# A minibinder against a Porphyromonas metallo-beta-lactamase domain protein

The binder covers a loop-rich surface of a metallo-beta-lactamase domain protein from Porphyromonas, where aromatic rings, methionines and a proline lie beside a cluster of charged residues. All structures and binding outcomes here are computed predictions, and none comes from an assay.

Target sequence: MALEVHTFSFNFVQVNTYLLVDKATREAAIIDCGCMVPAEENILSSKVEELNATPTLLIATHLHFDHVWGVPFAAQKWGLTPRAHRVEIEKMPPFEEQMRAFGMPPMPERHDLPYQPFETGDRLKLGETLLEVLFVPGHTPGHVAFYEPQQHLLFAGDVLFAGGDIGRTDLPGGSYTTLINSIKTQLMPLDDDTIVYSGHGPQSTIGFERRANSYIQ

Starting binder, 94 residues: MARGRFTREQVERAGEAAEALGDDKLEELAVRLLDAVDDDQLMGLMFWLFMIKDFKEQGDEESYRRYLEQVRDFVRELLRTTFGEEAARLLDDR

Here is the predicted structure of the unmutated complex.
Amino acid sequence: MALEVHTFSFNFVQVNTYLLVDKATREAAIIDCGCMVPAEENILSSKVEELNATPTLLIATHLHFDHVWGVPFAAQKWGLTPRAHRVEIEKMPPFEEQMRAFGMPPMPERHDLPYQPFETGDRLKLGETLLEVLFVPGHTPGHVAFYEPQQHLLFAGDVLFAGGDIGRTDLPGGSYTTLINSIKTQLMPLDDDTIVYSGHGPQSTIGFERRANSYIQ
Amino acid sequence: MARGRFTREQVERAGEAAEALGDDKLEELAVRLLDAVDDDQLMGLMFWLFMIKDFKEQGDEESYRRYLEQVRDFVRELLRTTFGEEAARLLDDR
């Protein structure tokens, strides 16, 4: 029983969108759907068809605009209700407000669709596997990581980055002290061989970051 | 070298996308801004450049022309805040 991990770099911010496929059932999760333009939507949907996968989870580590840009597309394409942590849903500014803060134009995209919440410690079923919800606020107030405990896979969003970096904390709802505490208490205790799939950039491991990341010393 | 959350390569691709503005002066000034603005302004500028390029490539002329006026106004304001009023005037009367 194992997950296939397929990584896409979407939109101009180069968000890592993850397509997880349970090998036994072909049920799939889409994490941080960042598709911005039709070509990216086609790349993701064509890959789902190529893999004979059935998306059943549409989930976000956090609700920054770049990590959820493609959520309306994916929700409609596969008939899914997107999900995020209850605190993130309650505390984060709406998508259009986030765009306006960076001087971006109003877009015709429909980002007013409801999210179904999940809670800290929930176990999200993905075929014969599960994803545990770890609460790791600081980059945003309701940020989570998704952890697969059998293969030691961590989908960390914008909390921990390869090569000793961490997420920014200067945007609304951010807190440096909170982020550091989240990393130390929720992520650093994981096994050394835990693969860190970040929201941007290359993968790393918990063991490497525990030794080398100066923010957590 | 990365610039905030963006790599040098990403910024270079945004500079290439500025060709879609269809105006040599506007393109030149937008490219100068990519190297000069702060990280949050860079986010907005890159978004505008990629969006305009996408409308042009799709052949959506109405959206292209509508958003081109908005891009010009956005670039003018960035020039003013980054380089001053005289820089902003370089886009007047175009």
């Amino acid at each position: 029983m194992a997950l296939e991990v397929h990584t896409f770099s979407f939109n101009f911010v180069q968000v890592n969108t993850y397509l997880l496929v349970d090998k036994a059932t072909r049920e799939a999760a889409i994490i941080d759907c960042g598709c911005m333009v039709p070509a990216e939507e086609n790349i993701l949907s064509s890959k789902v068809e190529e893999l004979n996968a059935t998306p059943t989870l549409l989930i976000a580590t956090h609700l920054h605009f770049d990590h959820v840009w493609g959520v309306p597309f994916a929700a409609q394409k596969w008939g899914l209700t997107p999900r995020a942590h209850r605190v993130e849903i309650e505390k984060m500014p709406p998508f259009e407000e986030q765009m306006r803060a960076f001087g971006m134009p109003p877009m015709p995209e429909r980002h007013d669709l409801p999210y179904q919440p999940f809670e800290t410690g929930d176990r999200l079923k993905l075929g014969e596997t599960l994803l545990e919800v770890l609460f790791v606020p600081g980059h945003t107030p309701g940020h989570v990581a998704f952890y697969e405990p059998q293969q030691h896979l961590l989908f960390a969003g914008d909390v921990l980055f390869a090569g000793g970096d961490i997420g920014r904390t200067d945007l609304p709802g951010g807190s440096y002290t909170t982020l550091i505490n989240s990393i130390k208490t929720q992520l650093m205790p994981l096994d050394d061989d835990t693969i860190v799939y970040s929201g941007h950039g290359p993968q790393s491991t918990i063991g490497f970051e525990r030794r080398a990341n100066s923010y957590i010393q | 070298m990365a610039r905030g959350r963006f790599t040098r390569e990403q910024v270079e691709r945004a500079g290439e996308a500025a060709e879609a503005l269809g105006d040599d002066k506007l393109e030149e000034l937008a490219v100068r801004l990519l190297d000069a603005v702060d990280d949050d302004q860079l986010m907005g500028l890159m978004f505008w450049l990629f969006m305009i390029k996408d409308f042009k490539e799709q052949g959506d002329e109405e959206s292209y022309r509508r958003y081109l006026e908005q891009v010009r106004d956005f670039v003018r304001e960035l020039l003013r805040t980054t380089f001053g009023e005289e820089a902003a005037r370089l886009l007047d009367d175009r």

At the outset, the binder's third helix lays M43, M46, F47 and F50 against target F12, while binder D40 forms a salt bridge with target R168. Each candidate is made from the best design so far and compared with it.

## Candidate 1: R13K

Binder R13, in the first helix, only grazes target Q14. From what the model says, R13K likely has no effect on binding. The lysine keeps the positive charge and finds no lasting partner, suggesting that the arginine's contact contributes little. Binder M1 picks up contacts with target H62 and H64, without evident benefit. R13 stays.

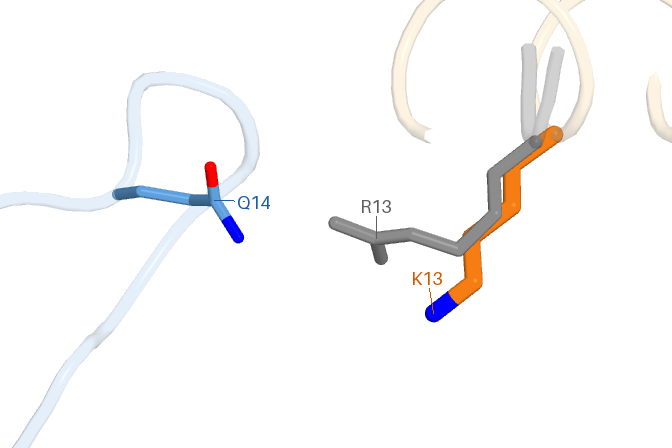
R13K beside target Q14, with the old side chain in gray, the new one in orange and target residues in blue. Dashes in these pictures mark polar contacts in a single prediction; the text goes by what most predictions agree on, which may be fewer bonds.

## Candidate 2: W48Y

Binder W48, in the third helix, rests on target P105 and hydrogen-bonds to the backbone of target G103. The W48Y change is predicted to help binding. Tyrosine keeps the proline contact but gives up the hydrogen bond. Binder M1 also reaches target F65, D66 and F102, while binder F47 leaves target M36. Aromatic faces stack well on proline, and the smaller ring may fit this loop more comfortably. W48Y is carried forward.

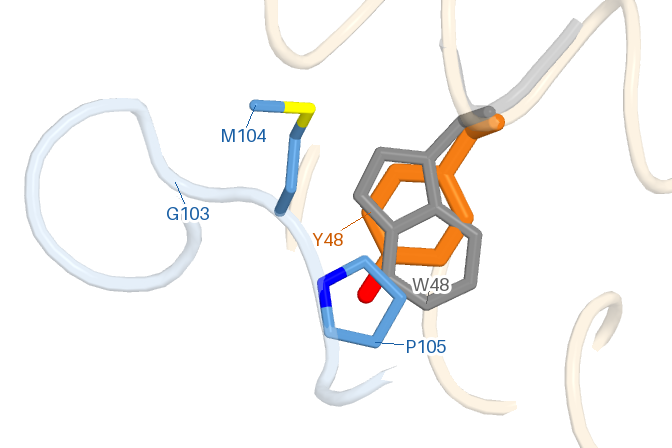
W48Y with target G103, M104 and P105.

## Candidate 3: Q10M, F47Y, F50A and M51I

Binder Q10, in the first helix, hydrogen-bonds to target Q14 and the F12 backbone. In the third helix, F47 sits among target F12, W69, M99, M104, P105 and M107, F50 meets target F12, and M51 meets target M36. This variant, scored against the target, shows a large loss in predicted affinity.

The model cannot place the binder reliably, so the new contacts are unknown. Lost hydrogen bonding at position 10, a hydroxyl in the oily pocket around 47 and a missing ring at 50 are all plausible costs, but none is tested alone. All four changes are dropped.

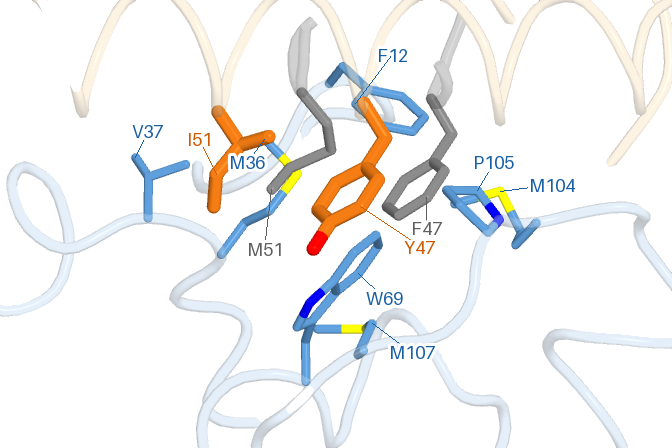
F47Y and M51I with target F12, M36, V37, W69, M104, P105 and M107.

## Candidate 4: M43I and Y48L

Binder M43 lies against target F12, F65 and F102, and binder Y48 against target P105. From what the model says, the pair likely diminishes binding. I43 no longer reaches F65, while L48 still meets P105, as binder Q70 now does. The shorter, branched isoleucine may fill the aromatic cluster poorly, and leucine offers the proline no flat face. Either could be responsible, and neither is kept.

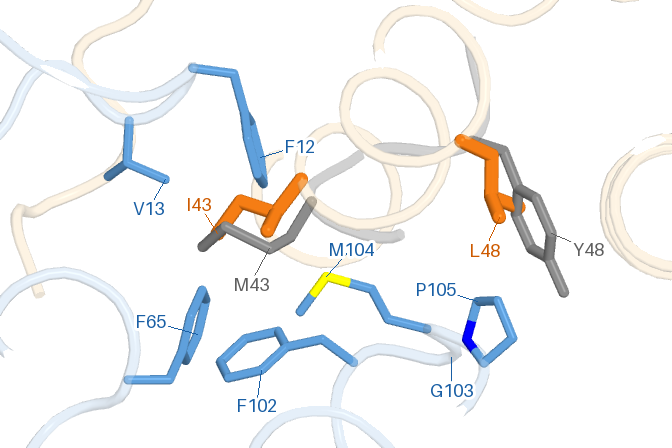
M43I and Y48L with target F12, F65, F102 and P105 and their neighbors.

## Candidate 5: R3Q

Binder R3, in the N-terminal loop, contacts target F161 and D165. The R3Q change is neutral for predicted binding. Glutamine holds on to F161 and loses D165, so a positive charge beside that aspartate appears dispensable at this stage. R3 stays.

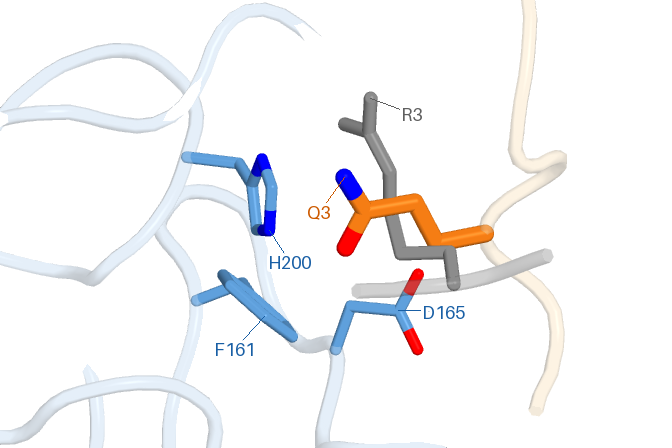
R3Q with target F161, D165 and H200.

## Candidate 6: Y67F

Binder Y67, in the fourth helix, leans on target P105. Scoring Y67F against the target predicts essentially no change in affinity. Without the hydroxyl, the ring only brushes the proline. The binder also shifts, and its M1 loses target F65, D66 and F102, which suggests these contacts are peripheral. Y67 stays.

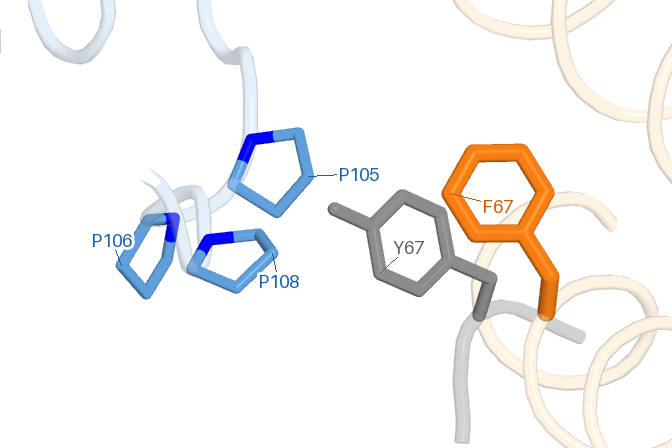
Y67F with target P105, P106 and P108.

## Candidate 7: R13A, Y48W, L68R and Q70M

Binder R13 skims target Q14, Y48 rests on target P105, and Q70 is just within reach of that proline. Binder L68, in the fourth helix, has no regular target partner. From what the model says, this set likely diminishes binding sharply.

W48 recovers its hydrogen bond to target G103 and M70 settles against P105, while A13 and R68 stay clear of the target. These contacts do not explain the loss. Returning to tryptophan undoes an earlier predicted gain, and a charge replacing L68 might disturb the binder's own fold, but the effects cannot be separated. The set is dropped.

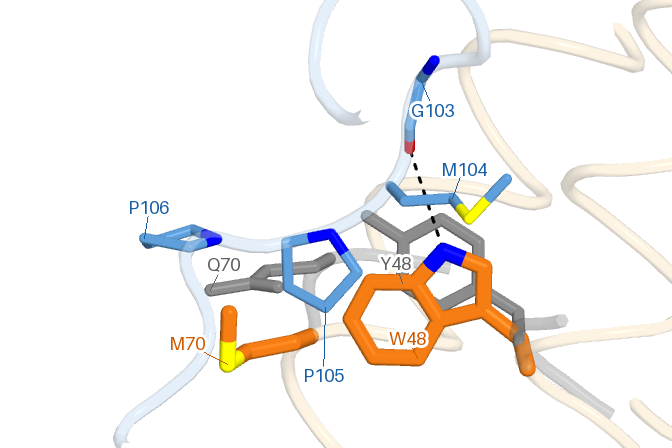
Y48W and Q70M with target G103, M104, P105 and P106.

## Candidate 8: Q70R

Binder Q70, in the fourth helix, makes only glancing contact with target P105. The Q70R change is computed to be neutral for binding. The longer arginine lies more fully against the proline, but a flexible side chain at the rim probably buries too little surface to matter. Q70 stays.

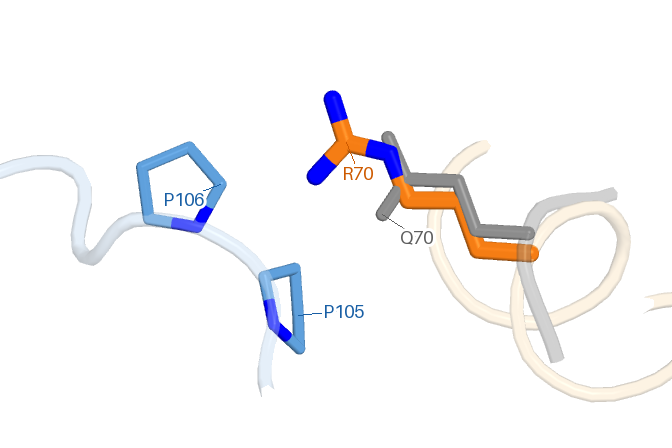
Q70R with target P105 and P106.

## Candidate 9: A2S

Binder A2 nestles against target F161 and H200, and its backbone hydrogen-bonds to target D158, H200 and R168. Variant A2S, scored against the target, leaves predicted affinity about the same. Serine retains only F161, and binder M1 and R3 shed contacts too. That so much can go unnoticed suggests the N-terminus is a loose anchor. A2 stays.

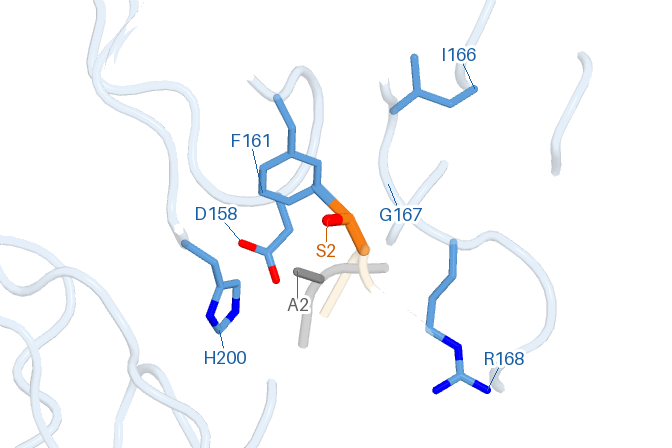
A2S with target D158, F161, R168 and H200 and nearby residues.

## Candidate 10: F50Y and Q58E

In the binder's third helix, F50 touches target F12 and Q58 lightly meets target P38. From what the model says, the pair likely enhances binding.

Y50 spreads across target N11, F12, M36 and V37 and hydrogen-bonds to target E40, while E58 has no persistent contact. Binder M51 gains target V37, although binder Q10 loses its bond to the F12 backbone. Tyrosine suits a spot where nonpolar surface borders a carboxylate, making it the likelier contributor, but it is not tested alone. Both changes are carried forward.

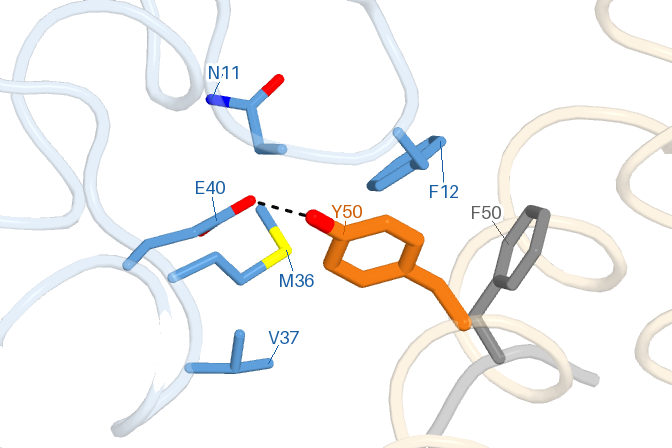
F50Y with target N11, F12, M36, V37 and E40.

## Candidate 11: R13N, Y48E, Q70N and F74V

Binder Y48 covers target P105 and F74 covers target G103, while R13 and Q70 lie at the fringes of target Q14 and P105, respectively. Together the changes are predicted to hurt binding. Both asparagines remain marginal, E48 still touches P105, and V74 falls short of the target. Removing two rings from this largely nonpolar loop is a plausible cause, though no single change can be blamed. None is kept.

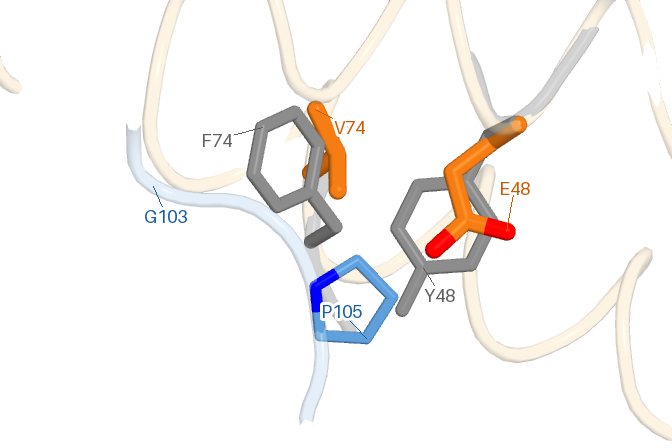
Y48E and F74V with target G103 and P105.

## Candidate 12: A87M

Binder A87 sits in the fifth helix, off the interface. Variant A87M, scored against the target, gives no appreciable change in predicted affinity. Methionine does not engage the target either, which probably explains the indifference. A87 stays.

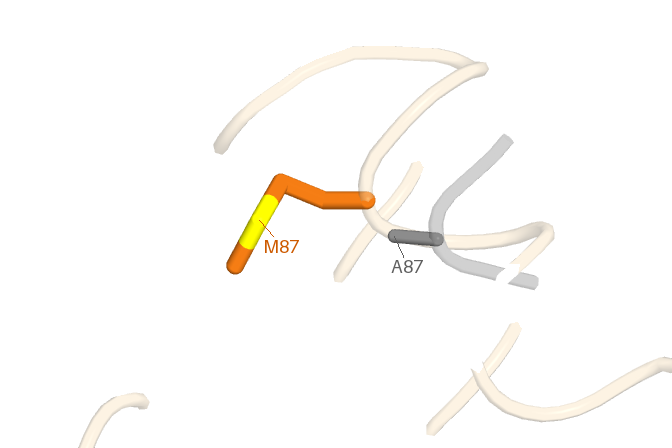
A87M, with no target residue close enough to be drawn.

## Candidate 13: L34F, D38S, D54S and T81E

Of these binder residues, only D54 in the third helix consistently touches the target, at V37. L34 is in the second helix, D38 in the following loop and T81 in the fourth helix. From what the model says, the combination likely enhances binding.

S54 keeps the V37 contact, and the other three remain off the interface. Binder G44 gains a backbone-to-backbone hydrogen bond with target F102, and binder E58 now meets target P38. Removing a charge beside valine and near target E40 may help, as may a subtle reseating of the helix, but the credit cannot be divided. All four are carried forward.

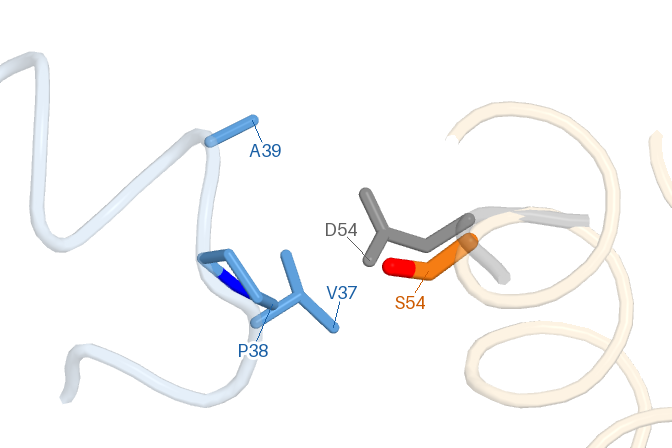
D54S with target V37, P38 and A39.

## Candidate 14: Y48D

Binder Y48 still sits over target P105. The Y48D change is predicted to hurt binding severely. Aspartate loses the proline, and binder Q10 slips from target V13 and Q14, although binder M43 and F47 gain target M104 and M107, respectively. A short, charged side chain probably leaves P105 uncovered and is costly to shield from water. Y48 stays.

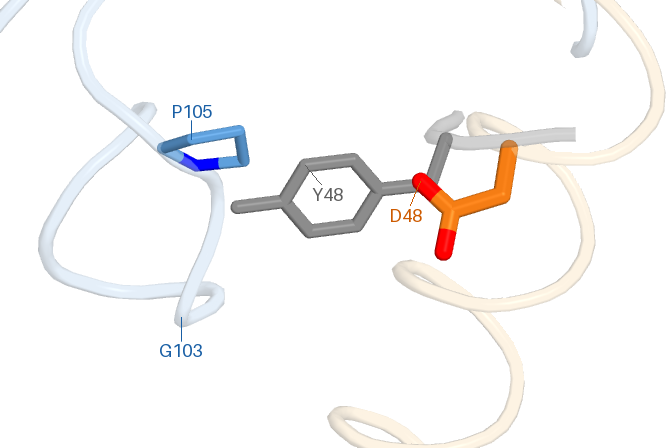
Y48D with target G103 and P105.

## Candidate 15: E58I

Binder E58 rests against target P38. Variant E58I, scored against the target, brings a loss in predicted affinity. Isoleucine keeps that contact and binder M1 gains target H64, F65 and F102, so the contacts offer no explanation. This edge position may prefer a polar side chain that also supports the helix. E58 stays.

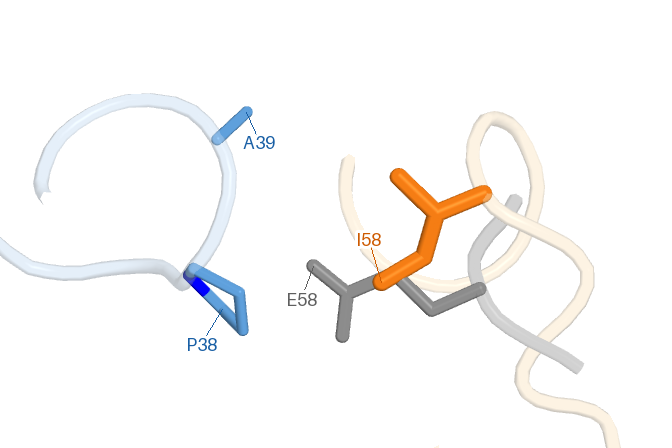
E58I with target P38 and A39.

## Candidate 16: A2S and M43R

Binder A2 contacts target D158, F161, H200 and the R168 backbone, while binder M43 sits among target F12, F65 and F102. From what the model says, the pair likely diminishes binding.

S2 stays near D158, F161 and H200. R43 keeps the aromatic contacts, adds target M104 and hydrogen-bonds to the F102 backbone. However, it brings positive charge close to target R168, whose salt bridge with binder D40 disappears. Since A2S alone is neutral in an earlier design, repulsion from R43 is the likelier cause. Neither change is kept.

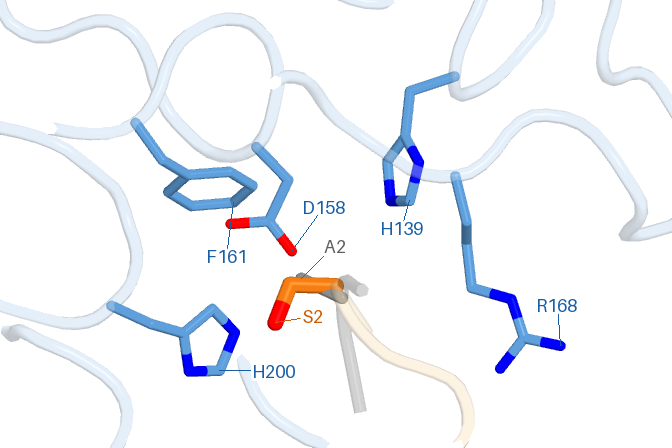
A2S with target H139, D158, F161, R168 and H200.

## The final design

Candidate 13 is the best overall, carrying L34F, D38S, W48Y, F50Y, D54S, Q58E and T81E. Its predicted binding is far better than the starting design's, and its interface is modelled with confidence.

Final sequence: MARGRFTREQVERAGEAAEALGDDKLEELAVRLFDAVSDDQLMGLMFYLYMIKSFKEEGDEESYRRYLEQVRDFVRELLRETFGEEAARLLDDR

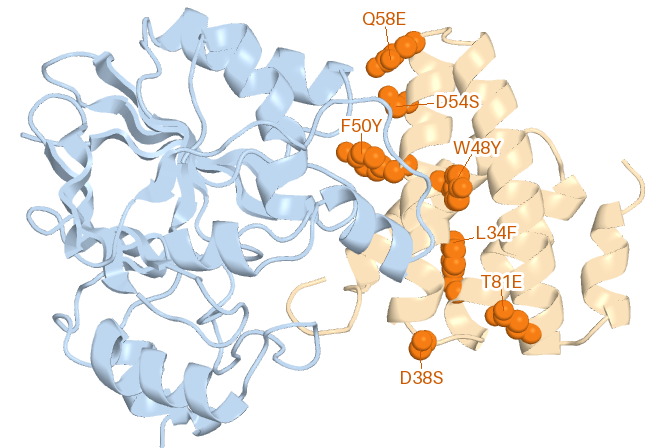
The final complex, with the target in pale blue, the binder in pale orange and side chains that differ from the start as orange spheres.

## What this target wants

The predictions favor a binder whose third helix presents nonpolar and aromatic side chains to target F12 and the M99–P105 stretch. The core is methionine at binder 43, among target F12, F65 and F102, and phenylalanine at 47, reaching target W69 and the surrounding methionines. M46 and M51 flank them, and F74 covers target G103. These choices rest on persistent contacts and grouped changes rather than isolated tests.

The clearest preference is tyrosine at binder 48, over target P105, where it is predicted to beat tryptophan and, by a wide margin, aspartate. Tyrosine at 50, reaching target E40, and serine at 54, beside target V37, belong to favorable combinations. Glutamate is preferred to isoleucine at 58. Binder Q10 supplies hydrogen bonds around target Q14, and D40 pairs with target R168.

The predictions argue against negative charge at binder 48, positive charge at 43, and stripping away the rings that face the target's loops. Binder positions 2, 3, 13, 67, 70 and 87 tolerate the single changes tried, and extra contacts at the N-terminus or rim are a poor guide to predicted affinity.